Nanobody variants against a plant autophagy-related protein

The target is an autophagy-related protein from a flowering plant: MGKINSFKQEFSLDERRKESQSIIVKYPDRIPVIIEKYSRTDLPELDKKKYLVPRDMSVGQFIHILSSRLRLTPGKALFIFVKNTLPQTASLMTSIYQTYKEEDGFLYMCYSSEKTFG

The starting binder is a nanobody of 116 residues: QLQLVESGGGLVQAGGSLRLSCTASGSIDDAGWFRQGPGKEREFVAYILRKGDRPYYADSVKGRFTISRDNAKNTLYLQMNSLKSEDTAVYYCAAMSSSRYYTSVWGKGTRVTVSS

In silico complex, binder last:
């Protein structure tokens, strides 16, 4: 089953670098983000994992968008992690990108219903 | 290049109502409203999926604001009732343009002033 297909498993480093470079040239005011589900969470799968978000969008604003896309009930918690760290909701996506972008040029985040990985 | 234009802002007395519109230059997937009050950061108001089911609201506007959309017109609406002075802000439309990537864009904003 393809339940654990990550973006890195589907594409080589070269493919990912070429794609991110193309996106950065074409959309210099956007952040390329890969969003994947934490495997142990009870949250549903997003139908798409690839996002371009404005540089001046906060992490908290992005969380609200993802909560809506996941059709979460009011009060259901959603947390977004970068490299096992919970970024502050007031932080801008451009700041998170500069700190945590990977060698392939993408920002990788995962979502969970819990504030910690266990 | 997707563009969003908001309209319907203005001056209204507390307890009053306003309806904001956001017209997109092309097809939009998910969309919503954010607002920025004087001296504050831009904050979430409401969001709605393409199908229009299960709109999502900030706690501060639940029961007073209603988000809706007309996909044939590429238009998003925010019906604001029982307005309070705290609702004074520039209201921004935000939308996702569905393609290989979900790409978010901002509108230019429309001012809402709620007087007592």
């Amino acid at each position: 089953m393809g339940k654990i297909n990550s973006f890195k498993q589907e594409f080589s480093l070269d493919e990912r670098r070429k794609e991110s470079q193309s996106i950065i040239v074409k959309y210099p005011d956007r952040i390329p983000v890969i969003i994947e589900k934490y495997s142990r969470t009870d949250l549903p799968e997003l139908d798409k994992k690839k996002y371009l978000v404005p540089r001046d969008m906060s992490v908290g604003q992005f969380i609200h968008i993802l909560s809506s896309r996941l059709r979460l009930t009011p009060g259901k918690a959603l947390f977004i992690f970068v490299k096992n760290t919970l970024p502050q909701t007031a932080s801008l996506m451009t700041s998170i990108y500069q700190t945590y972008k990977e060698e392939d040029g993408f920002l990788y985040m995962c979502y969970s219903s819990e504030k910690t990985f266990g | 290049q997707l563009q969003l234009v908001e309209s319907g802002g203005g001056l209204v007395q507390a307890g009053g109502s306003l309806r904001l519109s956001c017209t997109a230059s092309g097809s939009i997937d998910d969309a919503g409203w954010f607002r920025q009050g004087p001296g504050k950061e831009r904050e979430f108001v409401a969001y709605i999926l393409r199908k229009g089911d299960r709109p999502y609201y900030a706690d501060s506007v639940k029961g007073r604001f209603t988000i809706s959309r007309d996909n044939a017109k590429n238009t998003l609406y925010l019906q604001m009732n029982s307005l309070k002075s705290e609702d004074t802000a520039v209201y921004y439309c935000a939308a996702m343009s569905s393609s290989r990537y979900y790409t978010s864009v901002w509108g230019k904003g429309t001012r809402v002033t709620v007087s007592s």

At the site, binder residues 102 and 104 form backbone hydrogen bonds with the target strand that carries K50, Y51 and L52. Binder Y101 lies between that strand and the helix bearing target E19 and I23. The nanobody's F34, F44 and Y47 cover another target helix around H64 and I65, which leads to the basic R69 and R71. Numbering is sequential along each chain and follows no antibody scheme. All structures and outcomes here are computed predictions, with no experimental check.

The first design is G52D/Y101P. Binder G52 has no consistent target contact, whereas Y101 hydrogen bonds to target E19 and touches I23, K50, Y51, L52 and F106. The pair is predicted to be deleterious, and the start remains the best design so far. The variant cannot be placed reliably on the target. Proline probably leaves the tyrosine's pocket empty and constrains the loop, though this design alone cannot separate the two mutations.

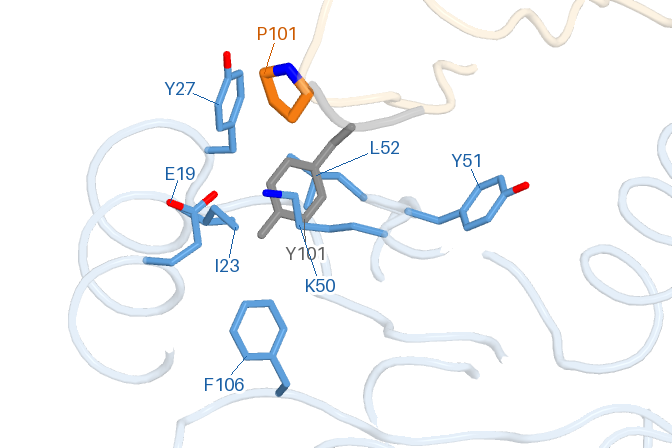
Y101P among target E19, I23, K50, L52 and F106, with the old side chain gray, the new one orange and target residues blue. Here and below, any dashes link polar atoms that lie close in one sampled model; the text goes by what most predictions agree on, which may be fewer bonds.

Next comes G52D/Y102L. Binder Y102 hydrogen bonds to target D47 and R69, rests against K48, Y51 and R69, and pairs its backbone with K50 and L52. This combination is predicted to be beneficial, and both mutations are carried forward. Binder D52 takes over from D53 in forming a salt bridge with target R71. The leucine gives up the side-chain hydrogen bonds but keeps the backbone pairing and the contacts with target K48 and Y51. A better placed acid, a better fitting hydrophobic group or both could be responsible.

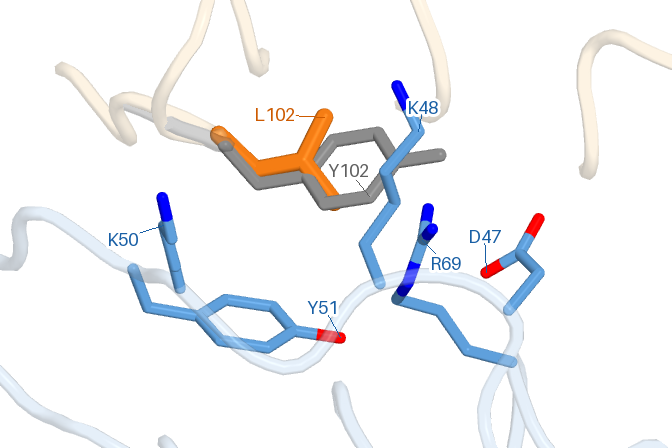
Y102L beside target D47, K48, Y51 and R69.

R100S removes a binder arginine that forms a salt bridge with target E19 but also lies near the positive K50. The prediction is deleterious relative to the G52D/Y102L design. Serine only grazes target K50, and small shifts occur around binder M96 and L102. Losing the salt bridge with nothing in its place probably costs more than relieving the repulsion returns.

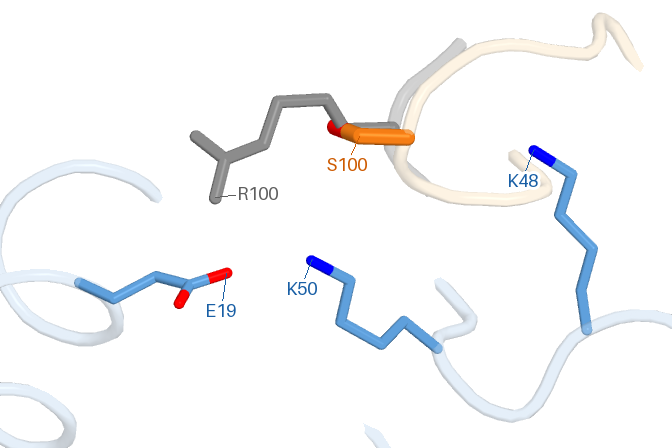
R100S with target E19, K48 and K50.

D52W puts tryptophan in place of the binder aspartate paired with target R71. It is predicted to be strongly deleterious. The indole lies against that arginine, but the salt bridge is gone. Although aromatic rings often stack well with arginine, charge complementarity seems to matter more here than added surface.

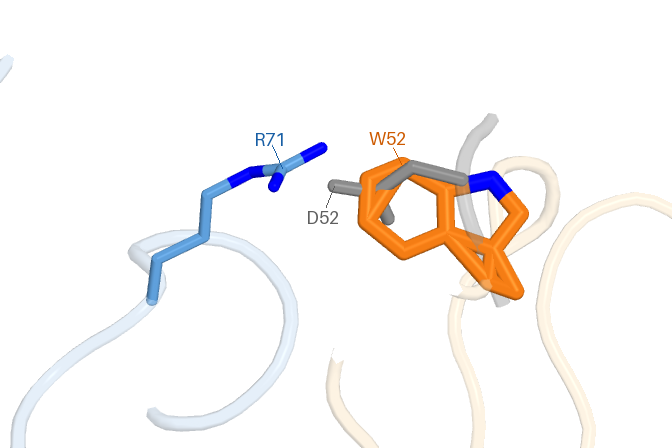
D52W next to target R71.

R54S/Y101A changes binder R54, which sits near the like charge of target R71, and the tyrosine lodged among target E19, I23 and L52. A strongly deleterious effect is predicted, and no dependable binding mode emerges. Removing a repulsion should do little harm in itself, so loss of the aromatic ring is the likelier cause, although neither mutation is tested alone.

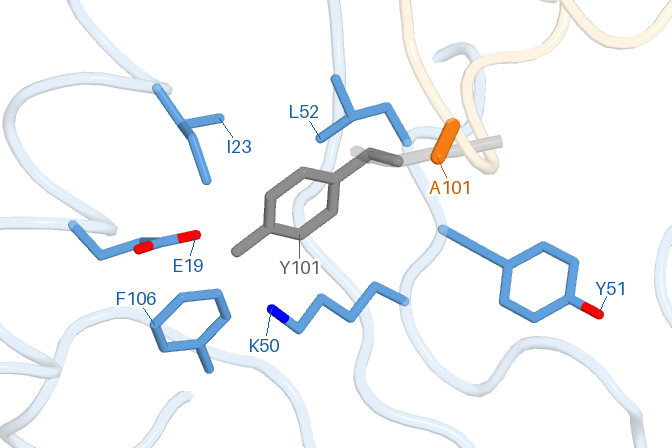
Y101A, laid onto the earlier design's pose, with target E19, I23, L52 and F106.

In T103Y, a binder threonine that touches target L52 becomes tyrosine. This mutation is predicted to be highly deleterious. The modelled complex is too uncertain to give new contacts. Position 103 lies between the two binder residues that pair with the target strand, so a bulky ring may be hard to fit without disturbing that pairing.

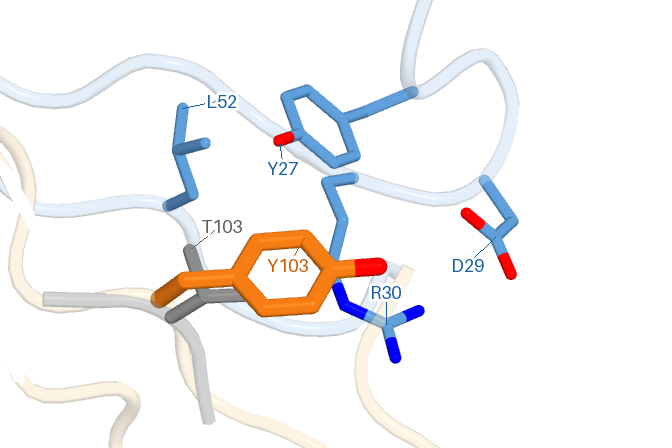
T103Y near target Y27, D29, R30 and L52.

Y56F takes the hydroxyl off a binder ring that, in the best design so far, lies against target S68 and R71. The change is predicted to be beneficial and joins G52D/Y102L. Phenylalanine touches the same two residues, while binder D30 loses some packing against target R69 but keeps its salt bridge. The contacts do not explain the gain. Possibly the hydroxyl was costly to bury, having no hydrogen bond to the target.

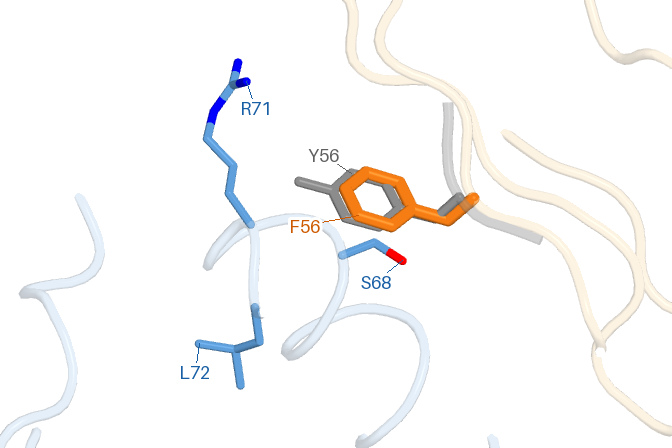
Y56F alongside target S68, R71 and L72.

D30W/S99E replaces the binder aspartate that pairs with target R69 and a serine in light contact with target K48. Against the design carrying F56, it is predicted to be strongly deleterious. Its position on the target is unresolved. Loss of the acid facing target R69 is a plausible cause, but the bulk of tryptophan or the new glutamate could also contribute.

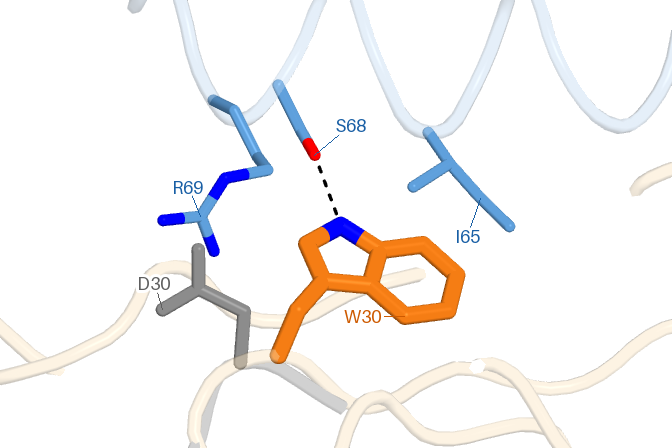
D30W with target I65, S68 and R69.

D30Q/S104E changes the same aspartate along with binder S104, whose backbone pairs with target L52 and which also hydrogen bonds to target R30. The predicted effect is again strongly deleterious, with no trustworthy geometry to inspect. Glutamine can hydrogen bond but lacks the charge to complement target R69. Either that loss or the longer side chain at binder position 104 could account for the result.

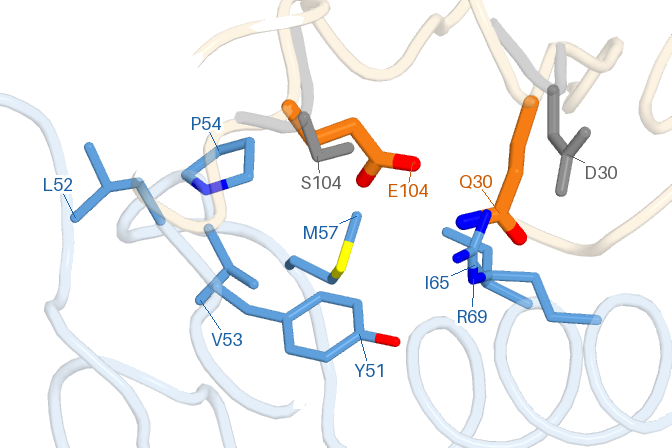
S104E and D30Q, laid onto the earlier design's pose, with target L52, P54, I65 and R69.

V105T exchanges a binder valine that just brushes target R30 for a polar residue of nearly the same shape. It is predicted to be strongly beneficial, making G52D/Y56F/Y102L/V105T the best design so far. The threonine hydrogen bonds to target R30. Elsewhere, binder S98 gains a hydrogen bond to target K48, and binder R42 loses its salt bridge to target D56. Threonine probably helps by giving the arginine a polar partner while keeping the branched shape that suits an extended backbone.

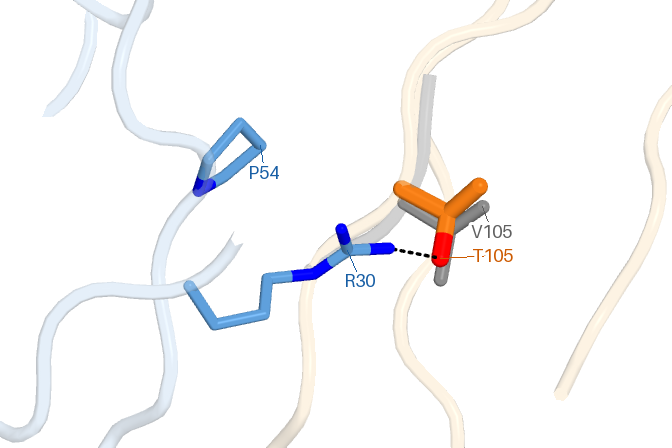
V105T beside target R30 and P54.

With T105 in place, D52S swaps the binder's acidic partner for target R71 for a small neutral residue. The mutation is predicted to be strongly deleterious. Serine scarcely reaches the arginine, and although binder R54 no longer sits close to that like charge, the relief does not compensate. Large and small neutral replacements thus fare alike, which points to the negative charge as the useful feature of D52.

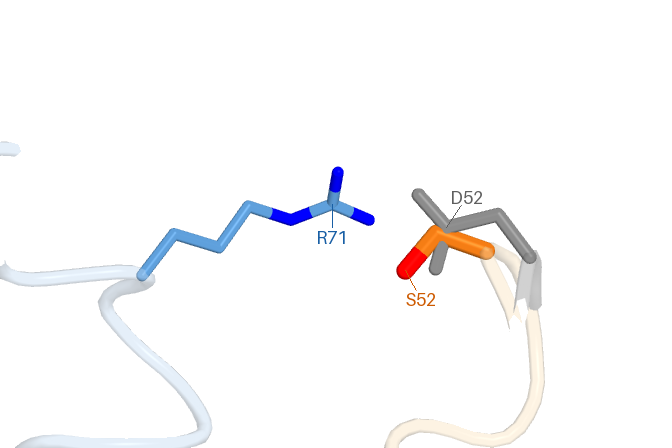
D52S next to target R71.

L102I moves the branch point of the binder side chain that rests against target K48 and Y51. This is predicted to be deleterious, so leucine stays. Isoleucine keeps both contacts and the backbone pairing, but binder M96 shifts from target Y51 to I65, and binder S98 loses its hydrogen bond to target K48. The different shape may unsettle the surrounding loop.

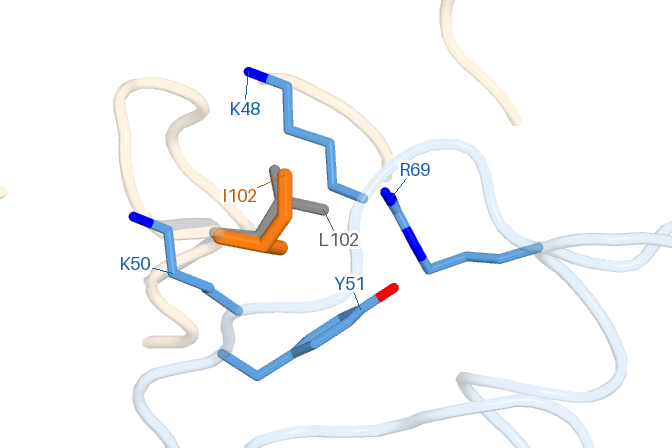
L102I among target K48, K50, Y51 and R69.

F56L/Y101R replaces two binder rings, one against target S68 and R71 and the other in the pocket beside target E19 and I23. Together they are predicted to be highly deleterious, and the binder has no well-defined placement. Arginine could in principle pair with target E19, but it would bring a charge into a largely hydrophobic pocket flanked by K50. The leucine may share the blame.

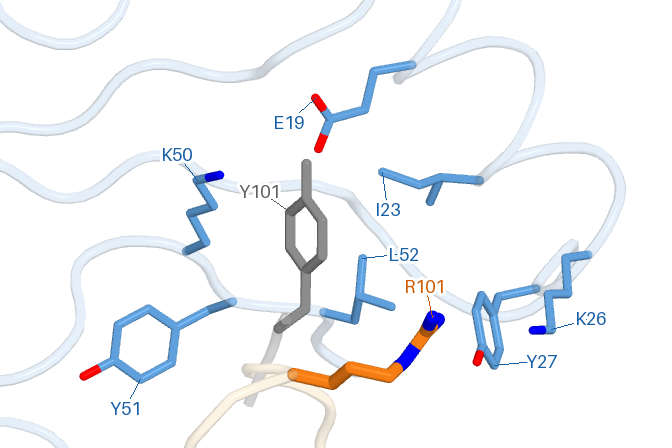
Y101R, laid onto the earlier design's pose, with target E19, I23, Y27, K50 and L52.

T103F puts a ring with no hydroxyl in place of the binder threonine touching target L52. The outcome is predicted to be strongly deleterious. Phenylalanine keeps that contact and also reaches target Y27, while the hydrogen bond from binder S98 to target K48 disappears. Since tyrosine fares similarly, ring bulk or the loss of threonine's strand-friendly shape is the likely problem. Touching more of the target does not by itself improve a design.

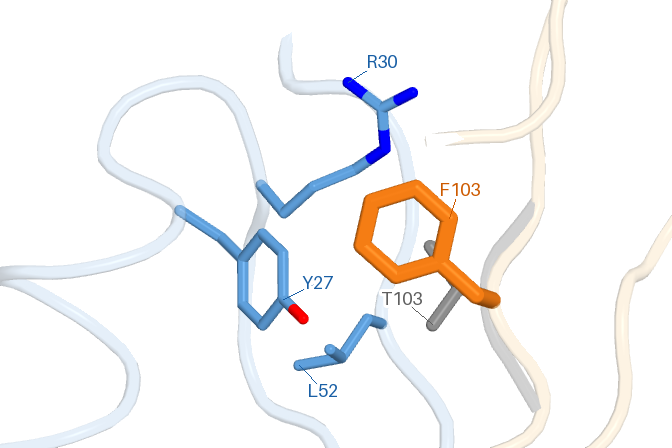
T103F near target Y27, R30 and L52.

R54Q/S104E alters the binder arginine close to target R71 and the serine that hydrogen bonds with target R30 and L52. The pair is predicted to be neutral and is not carried forward. Glutamine hydrogen bonds to target R71, and glutamate keeps the backbone bonds while reaching target P54, M57 and I65. A gain at one position might mask a cost at the other. Still, E104 is tolerated here, which suggests that D30Q was the main liability in D30Q/S104E.

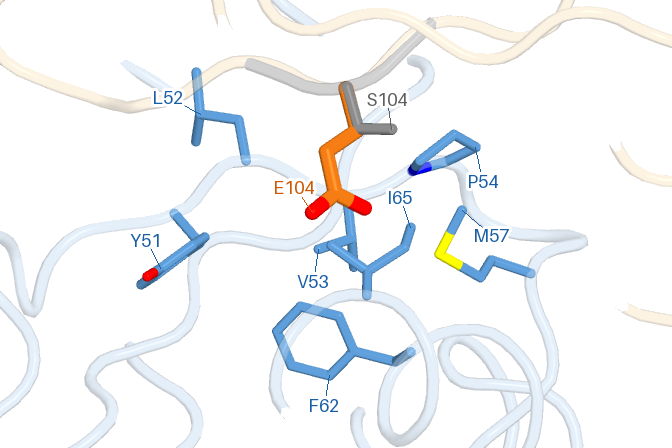
S104E with target L52, P54, M57 and I65.

R100D reverses the charge of the binder residue that is attracted to target E19 and repelled by K50. The reversal is predicted to be neutral, and arginine is retained. Aspartate forms a salt bridge with target K50 and now lies near the like charge of E19, so one attraction and one repulsion appear to trade places. This fits the earlier result for serine, which can form neither salt bridge.

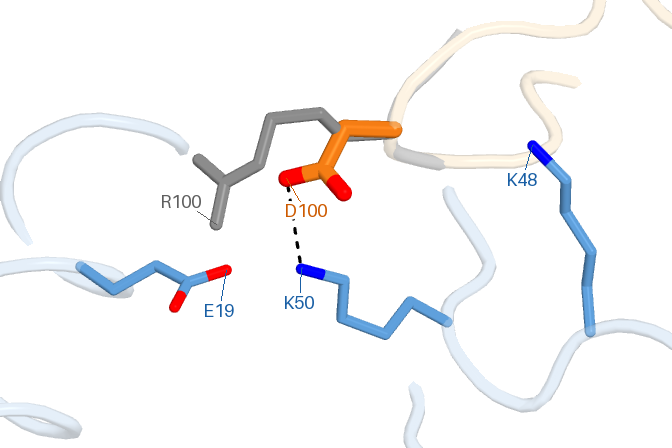
R100D with target E19, K48 and K50.

The best design overall is G52D/Y56F/Y102L/V105T, which ranks far above the start and has a confidently predicted interface: QLQLVESGGGLVQAGGSLRLSCTASGSIDDAGWFRQGPGKEREFVAYILRKDDRPFYADSVKGRFTISRDNAKNTLYLQMNSLKSEDTAVYYCAAMSSSRYLTSTWGKGTRVTVSS

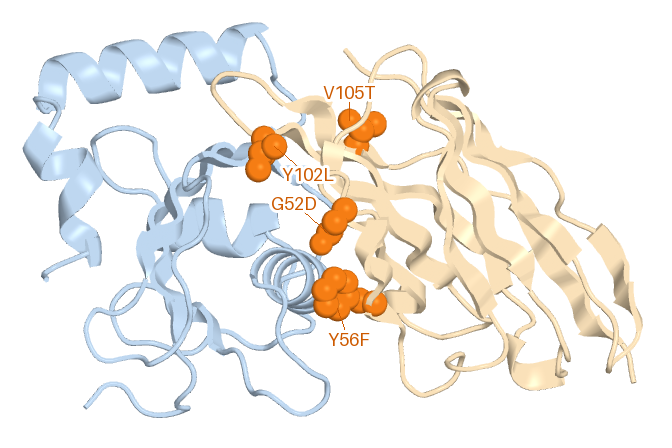
The whole final complex, with the target pale blue, the binder pale orange and the side chains that differ from the start as orange spheres.

The predictions favor a binder that pairs its backbone with target K50 and L52 and presents well-fitted side chains along that stretch. On the binder, this means tyrosine at 101, leucine in preference to isoleucine at 102, a compact threonine at 103, and threonine at 105 to hydrogen bond with target R30. Every design lacking Y101 ranks lower, though each also carries a second mutation. Binder position 100 accepts either charge, and 104 appears to contribute mainly through its backbone.

At the target's basic patch, the predictions favor acids at binder positions 52 and 30, facing target R71 and R69 respectively. Single mutations support the first, while the second rests on paired ones. Phenylalanine is preferred to tyrosine at binder position 56. Binder F34, F44, Y47 and W106 supply further modelled packing but are never varied. The changes to avoid are neutralizing either acid, removing the ring at 101, placing a ring at 103, and trimming position 100 to serine.